# Tuning an antibody Fv against a PAS domain S-box protein

The starting design is an antibody Fv whose loops sit across a helix and the neighboring strands of its target, a PAS domain S-box protein (possibly a single domain of it). All structures and outcomes here are computed predictions, and none comes from an assay.

Target: MLELAVVMNAQGVVEEWTPPAVEFFGFSAEEAVGKSLGDLIVPEALRPYHDMGFKRYVQTRQAHCVGFVVEIEALHKDGRLVPIEMKILPTEASEDLLFQAHIRRLTPES

Starting design: VH: QVQLVESGGGVVQPGRSLRLSCAASGFTISGYYMHWVRQTTGKGLEWVAIISDLGDNTYYADSVKGRLTISRDNSKNTLYLQMNSLRVEDTALYYCARGMISGYDFLSGLDIWGQGTMVTVSS VL: DIQMTQSPSTLSASVGDRVTITCRASQSVFNYLAWYQQKPGKAPNLLIYKAYRLQSGVPSRFSGSGSGTEFTLTISSLQPDDFATYYCQQLMLPRTFGQGTRVEIK

The predicted pose of the binder on its target:
Amino acid sequence: MLELAVVMNAQGVVEEWTPPAVEFFGFSAEEAVGKSLGDLIVPEALRPYHDMGFKRYVQTRQAHCVGFVVEIEALHKDGRLVPIEMKILPTEASEDLLFQAHIRRLTPES
Amino acid sequence: QVQLVESGGGVVQPGRSLRLSCAASGFTISGYYMHWVRQTTGKGLEWVAIISDLGDNTYYADSVKGRLTISRDNSKNTLYLQMNSLRVEDTALYYCARGMISGYDFLSGLDIWGQGTMVTVSS
Amino acid sequence: DIQMTQSPSTLSASVGDRVTITCRASQSVFNYLAWYQQKPGKAPNLLIYKAYRLQSGVPSRFSGSGSGTEFTLTISSLQPDDFATYYCQQLMLPRTFGQGTRVEIK
Repeated sequence: MLELAVVMNAQGVVEEWTPPAVEFFGFSAEEAVGKSLGDLIVPEALRPYHDMGFKRYVQTRQAHCVGFVVEIEALHKDGRLVPIEMKILPTEASEDLLFQAHIRRLTPES
Repeated sequence: QVQLVESGGGVVQPGRSLRLSCAASGFTISGYYMHWVRQTTGKGLEWVAIISDLGDNTYYADSVKGRLTISRDNSKNTLYLQMNSLRVEDTALYYCARGMISGYDFLSGLDIWGQGTMVTVSS
Repeated sequence: DIQMTQSPSTLSASVGDRVTITCRASQSVFNYLAWYQQKPGKAPNLLIYKAYRLQSGVPSRFSGSGSGTEFTLTISSLQPDDFATYYCQQLMLPRTFGQGTRVEIK
């Protein structure tokens, strides 16, 4: 099931990094907060594509309740790839526009 | 009924220009990344260019950069390829194609293709 | 640029055979790989995207697998409609296709 892992701003900078995120990706909250989520968990070759997708989502979502769903092979701190599904939703809890990333691990094909 | 139809191909001399058009019907192109792909006899398929759904981002193969220009007119439901300074190696069947948006990423593939328009560059 | 190499270039097979085509990338393309079928005089048709996802309307005898640098397209029981040329495409930028695999009647 999807778990709330990350809260980030409109530029994709991490503001909260939860215990599920530590387990998924290996970074501590101290290592992750203030960093770009893309720089932490998206392979370098894919970062431009995911940055484009998130920026487009922020600019065009208008609102509100529509999620942005991504399936990626994310980077763990140790460099291995972890297949995940990520659903990004806006948070209405503050004057600043914030986004929640809800994540689950995908089962590798055998 | 979803269809892409290319036009504007022909035989031209090296150094000349052509403008290709691709008319869409059965869907609106405004929600889709659009592509040009070309195919030569014996060499297979070569990606040429991609343009974002709003037209604000374009990407080109190195072999055509600076000479070919992709553009779109969403109000006419039409994609274009302006081809300048044509070379013999640009000779190919040119397809337009629609990019998938399934899964909300731009890396999924080309799900609708036209039948192509032939460009022959020879002296 | 990422080079895509398909093998075999030509494959002879009979109706009912299991057919496997491979595609190798010169560096990782993760799972951003598509497979297309093309018949003479026709445009390519998308079969598989994101390495393993079956496009709508494609028969279930087609399947894809792999990630990173090595990918396979499998036809579990070849049918007469499946004699065609197959291409892989990696979808990073710049995008590149494999050189194609022609599947012929034995």

Numbering is sequential along each chain, and binder residues are marked heavy or light. Heavy Y104, F106 and L107, in CDR-H3, cover target F68, V69, M52 and Y49, while light F30 rests on target P43, A45 and L46. Salt bridges join heavy D53 to target R56 and light R53 to target E71.

## Heavy F106Y, light Y32Q and M92L

What comes of changing three loops together? Predicted affinity rises, making this the current lead. Heavy Y106 reaches target Y49 as well as M52, while both light positions lose packing. The pose shifts, and heavy Y104 gains target R56, Y57 and a hydrogen bond to T60. No single change can take the credit.

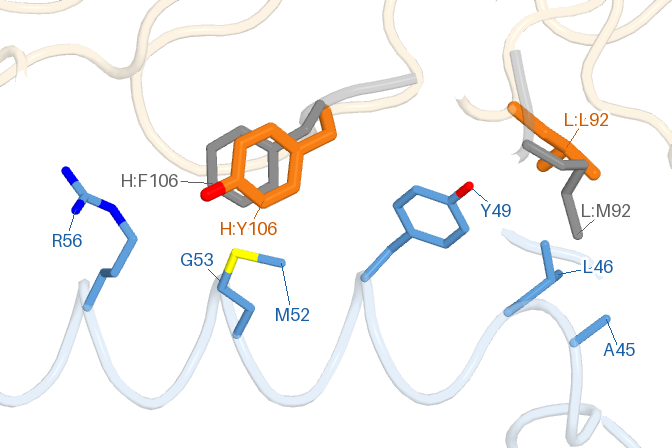
Heavy F106Y and light M92L near target Y49 and M52, with old side chains gray, new ones orange and target residues blue. Throughout, dashed lines are the polar contacts of just the one model drawn; the description keeps to bonds found in a majority of the models.

## Heavy S52E, N57D and L107W, light L93F

How do two acids and two aromatic rings fare? The calculation strongly disfavors them. Heavy D57 pairs with target K55, and both rings pack against target Y49. However, the pose moves and heavy Y104 loses its recently gained contacts, which may outweigh the new salt bridge.

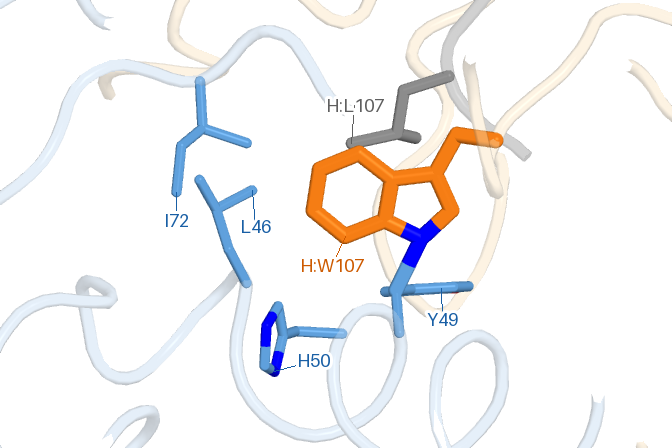
Heavy L107W near target L46, Y49 and I72.

## Heavy N57G, Y59V, Y104W and L107N

What if CDR-H2 side chains shrink while CDR-H3 gains tryptophan and asparagine? Predicted affinity falls steeply, and no reliable pose emerges. Heavy Y104 hydrogen-bonds to target T60 and H64 in the current lead, and heavy L107 covers target Y49, so disturbing either could be costly.

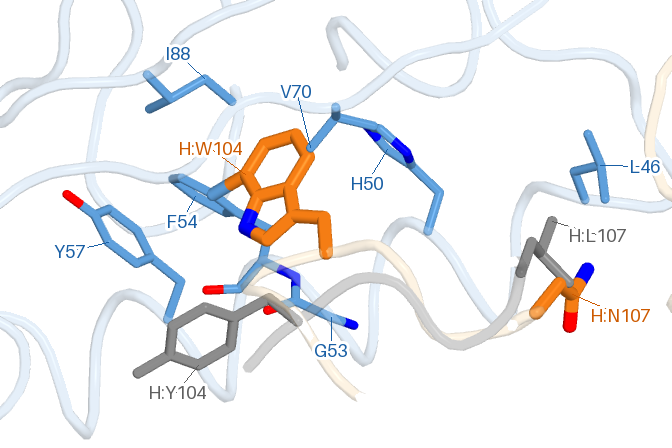
Heavy Y104W and L107N with target L46, H50 and Y57.

## Heavy Y106W

Does a larger ring suit this CDR-H3 position? It is predicted to improve binding and is carried forward. Tryptophan covers target Y49 and M52 as tyrosine does, but its neighbors rearrange. Heavy G103 gains a backbone hydrogen bond with target V69, and heavy Y104 trades target R56, Y57 and T60 for Y49 and a hydrogen bond to H50. The broader ring seems to reseat the loop.

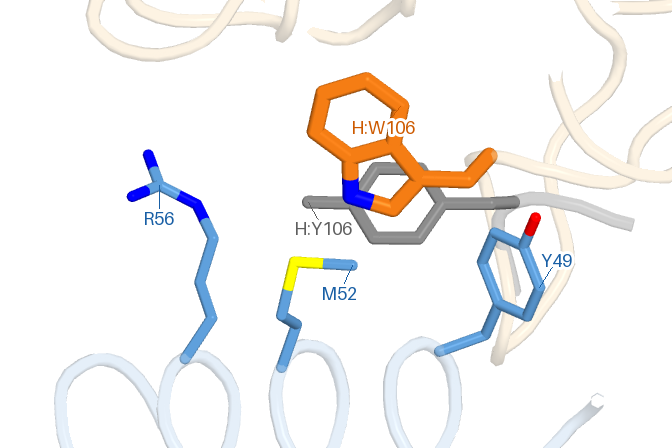
Heavy Y106W beside target Y49, M52 and R56.

## Light F30W

Does a larger ring suit CDR-L1? This change alone is predicted to diminish binding greatly. Tryptophan keeps target P43 and L81 but loses A45 and L46. Hydrogen bonds from heavy G103 to target V69 and light N31 to target E73 also disappear, suggesting that this patch fits phenylalanine closely.

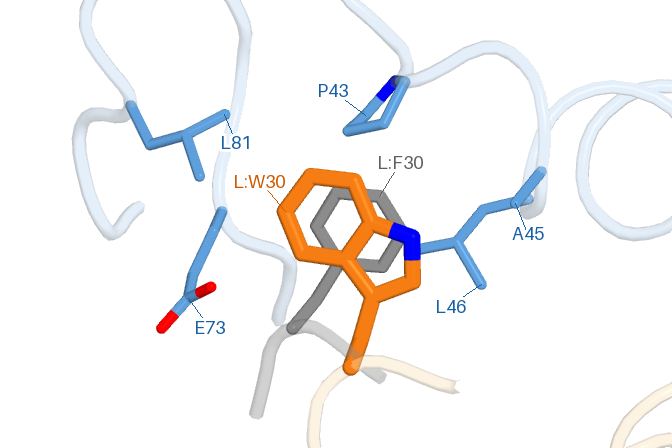
Light F30W among target P43, A45, L46 and L81.

## Heavy G103A, light N31D and L93H

What do a methyl, an acid and a histidine bring? Predicted affinity drops sharply. Heavy A103 touches target F68 but forfeits the backbone bond to V69. Light D31 replaces a hydrogen bond to target E73 with probable repulsion, and light H93 stops packing against target Y49.

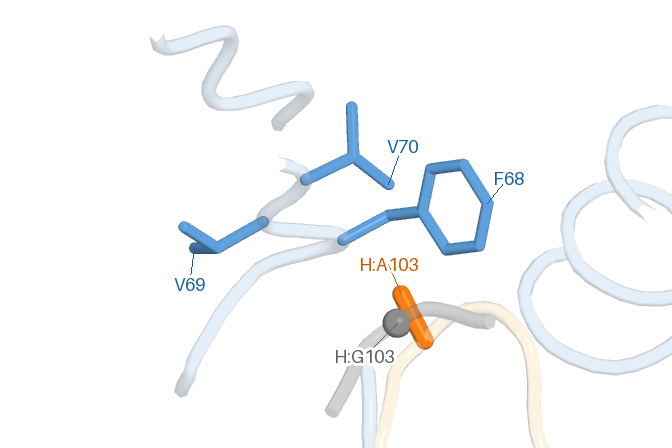
Heavy G103A beside target F68, V69 and V70.

## Heavy G103S and Y104F, light N31E

How about serine, phenylalanine and glutamate? The trio is heavily disfavored by the calculation. Heavy S103 loses the backbone bond, as alanine does, hinting that the loop needs glycine's flexibility. Heavy F104 still packs but has no hydroxyl for target H50, and light E31 puts negative charge beside target E73.

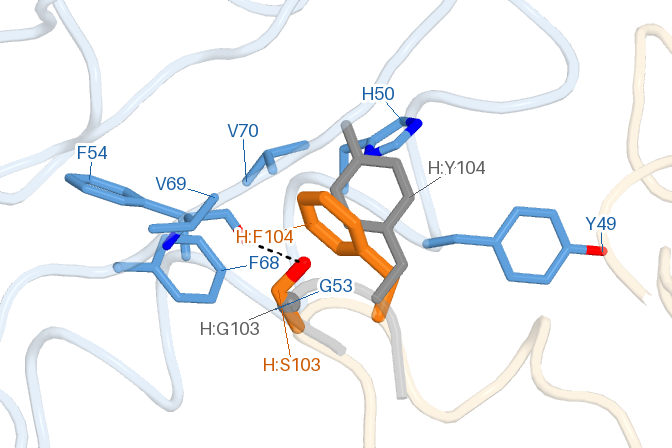
Heavy Y104F and G103S near target H50, F68 and V69.

## Heavy Y33V and Y104D, light L93N

What happens when two tyrosines and a leucine are replaced? The set is predicted to impair binding severely. Heavy Y104 spans target Y49, H50, F68, V70 and I72, whereas aspartate keeps only V70, probably too small and charged for this largely nonpolar surface. Heavy V33 loses a faint touch on target R56, and light N93 retains target Y49.

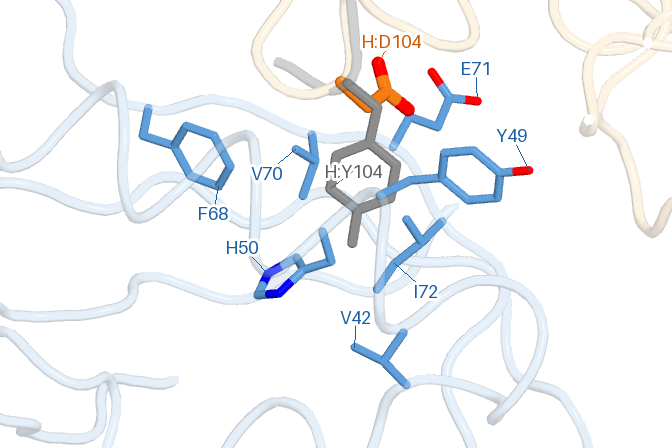
Heavy Y104D with target Y49, H50, F68 and V70.

## Heavy D53N, L54I and L107M

Do conservative changes matter? Here predicted affinity falls a long way. Neutral heavy N53 cannot form the salt bridge to target R56. Heavy I54 grazes target T60, and heavy M107 stays on target Y49. The pose also shifts, undoing the CDR-H3 arrangement that comes with heavy W106.

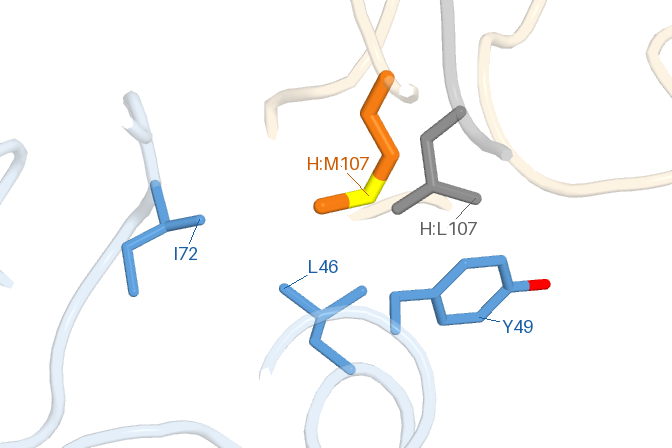
Heavy L107M near target L46, Y49 and I72.

## Heavy Y104F, light F30T, N31K and R53S

What follows from changing CDR-H3 and two light loops? The calculation rates the variant far lower and cannot place it reliably. Possible causes include removing the hydroxyl that binds target H50, the ring over target P43 and the charge paired with target E71.

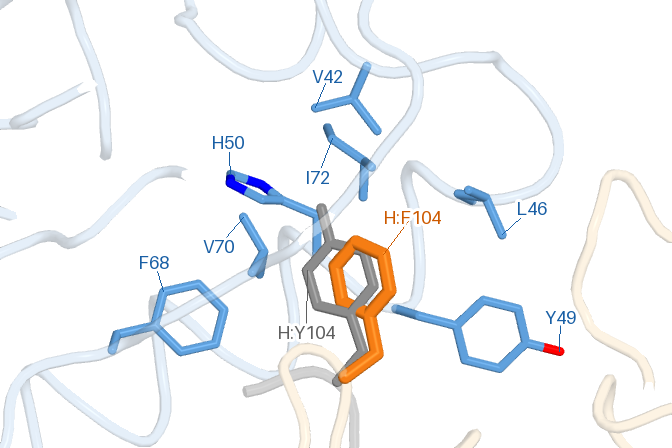
Heavy Y104F with target Y49, H50 and I72.

## Heavy Y33R and L107A, light L92Y and L93R

How does the design respond to replacing three leucines and a tyrosine? Predicted affinity plunges, and the pose is uncertain. All three leucines lie by target Y49 in the current lead, so its nonpolar surroundings may be disrupted. Heavy R33 might also repel target R56.

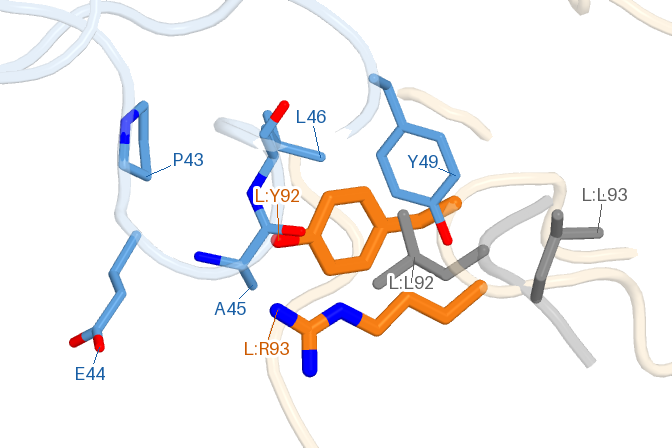
Light L92Y and L93R, overlaid on the earlier pose, near target L46 and Y49.

## Heavy L107W, light F30K and N31W

And two tryptophans with a lysine? They are predicted to weaken binding greatly, with no dependable pose to explain why. One inference is that lysine poorly replaces light F30 on its nonpolar patch.

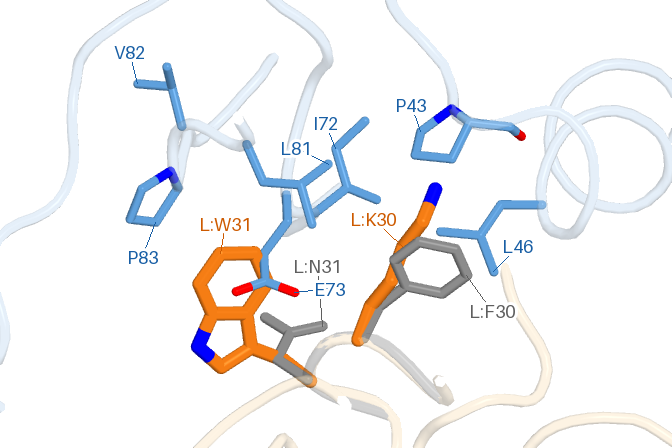
Light N31W and F30K, overlaid on the earlier pose, near target P43, E73 and L81.

## Heavy L54D and S102D

What does an aspartate in each of CDR-H2 and CDR-H3 do? The pair is predicted to boost binding and joins the current lead. Heavy D54 has no stable target contact, heavy D102 only brushes target V69 and V70, and heavy D56 loses a salt bridge to target R56. These contacts do not explain the gain.

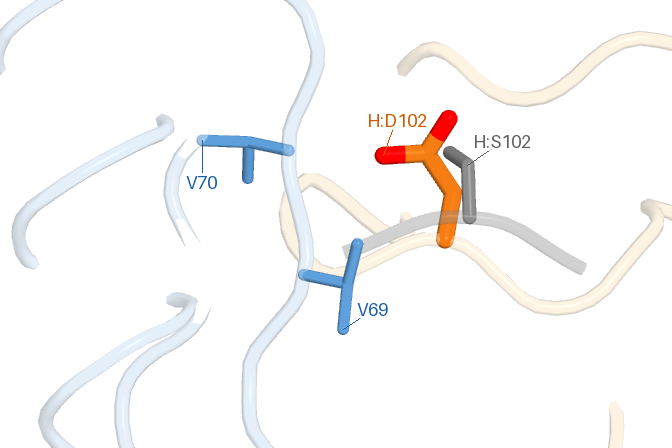
Heavy S102D beside target V69 and V70.

## Heavy Y33F

Does this CDR-H1 hydroxyl matter? Predicted affinity is essentially unchanged, so the current lead keeps tyrosine. Phenylalanine packs against target R56, which tyrosine only grazes, but the closer contact brings no clear advantage.

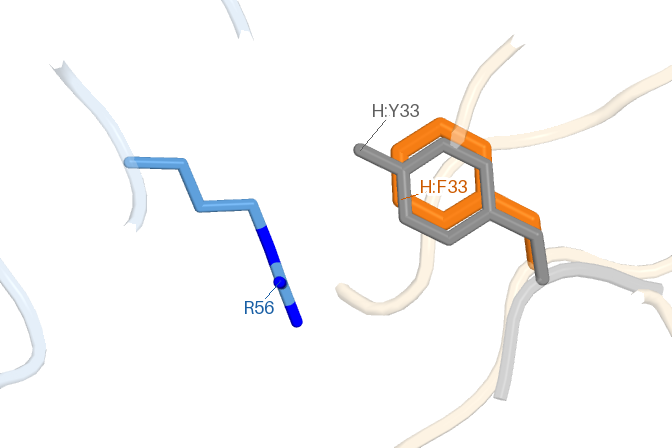
Heavy Y33F beside target R56.

## Heavy Y33A, light F30H

What about smaller residues in CDR-H1 and CDR-L1? They are strongly disfavored by the calculation. Heavy A33 loses touch with target R56, and the more polar light H30 loses target A45. Hydrogen bonds from CDR-H3 to target V69 and H50 vanish too, which may contribute.

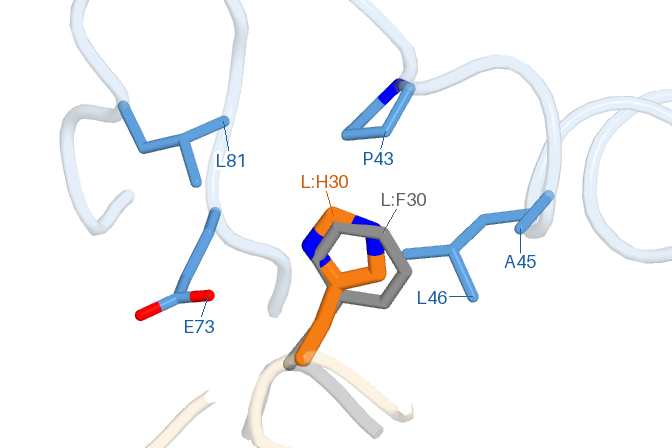
Light F30H among target P43, A45, L46 and L81.

## Heavy Y33F and G109A, light Q32F and Y52L

How do four more hydrophobic residues fare? Predicted affinity rises, and all four enter the current lead. Light F32 packs against target L46 and heavy F33 against target R56, firming up faint contacts. Heavy A109 makes no steady contact, while light L52 and L93 lose hydrogen bonds to target E71 and Y49, respectively. Added packing may compensate, though this round cannot assign credit.

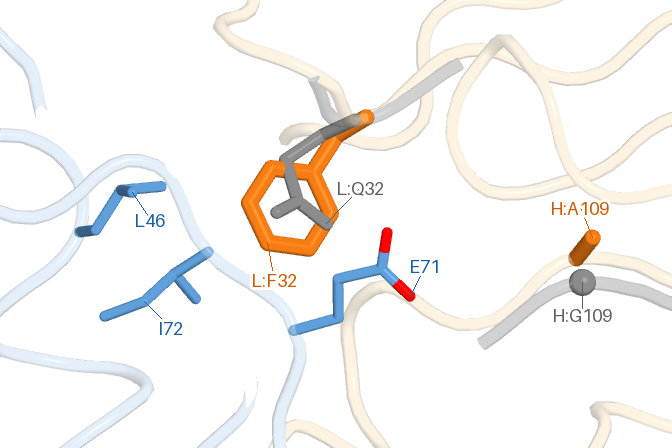
Light Q32F and heavy G109A with target L46, E71 and I72.

## Heavy D105Y, light F30P and L93K

What results from bringing in tyrosine, proline and lysine? Together they are predicted to impair binding badly. Heavy Y105 loses aspartate's salt bridge to target R56, light P30 leaves the nonpolar patch, and light K93 gives up target Y49. Any of these losses could matter.

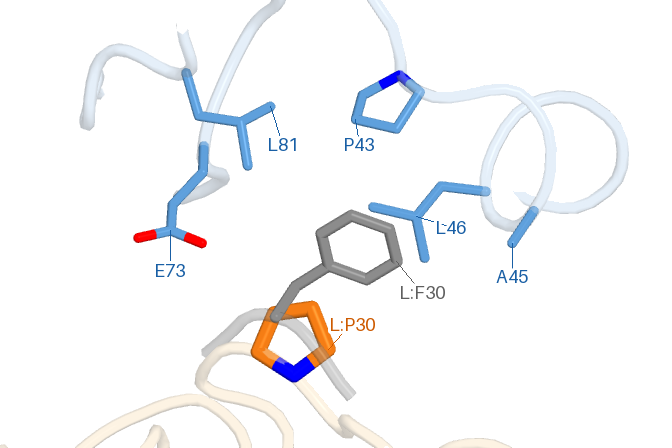
Light F30P with target P43, L46, E73 and L81.

## What this target wants

The best design carries heavy Y33F, L54D, S102D, F106W and G109A with light Y32F, Y52L and M92L. Its predicted affinity is far above the starting design's, and its interface is modelled with confidence.

Final design: VH: QVQLVESGGGVVQPGRSLRLSCAASGFTISGYFMHWVRQTTGKGLEWVAIISDDGDNTYYADSVKGRLTISRDNSKNTLYLQMNSLRVEDTALYYCARGMIDGYDWLSALDIWGQGTMVTVSS VL: DIQMTQSPSTLSASVGDRVTITCRASQSVFNFLAWYQQKPGKAPNLLIYKALRLQSGVPSRFSGSGSGTEFTLTISSLQPDDFATYYCQQLLLPRTFGQGTRVEIK

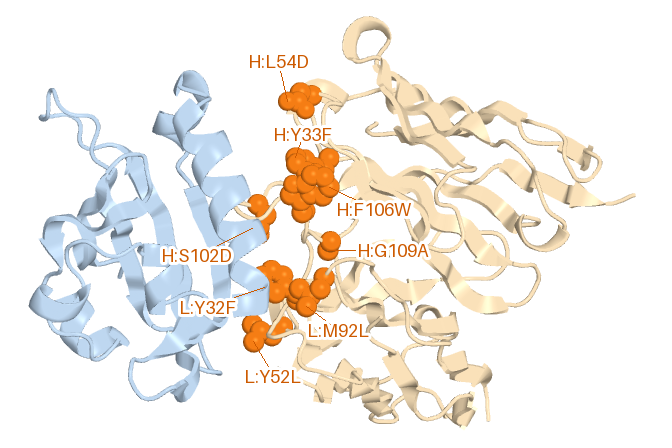
The final complex, with the target pale blue, the binder pale orange and side chains that differ from the start as orange spheres.

The predictions favor aromatic rings matched to each patch. Single changes give the clearest evidence: tryptophan at heavy 106 over target Y49 and M52, and phenylalanine at light 30 over target P43, A45, L46 and L81.

Combined changes support the rest less directly. They favor glycine at heavy 103 for backbone pairing with target V69, tyrosine at heavy 104 for broad packing and a hydrogen bond to target H50, and leucines at heavy 107 and light 93 against target Y49. They also favor keeping the acids heavy D53 and D105 near target R56, and basic light R53 opposite target E71.

The calculation argues against replacing light F30, even with another ring. Acids at light 31 beside target E73 and charged residues on the nonpolar patches appear only in disfavored designs.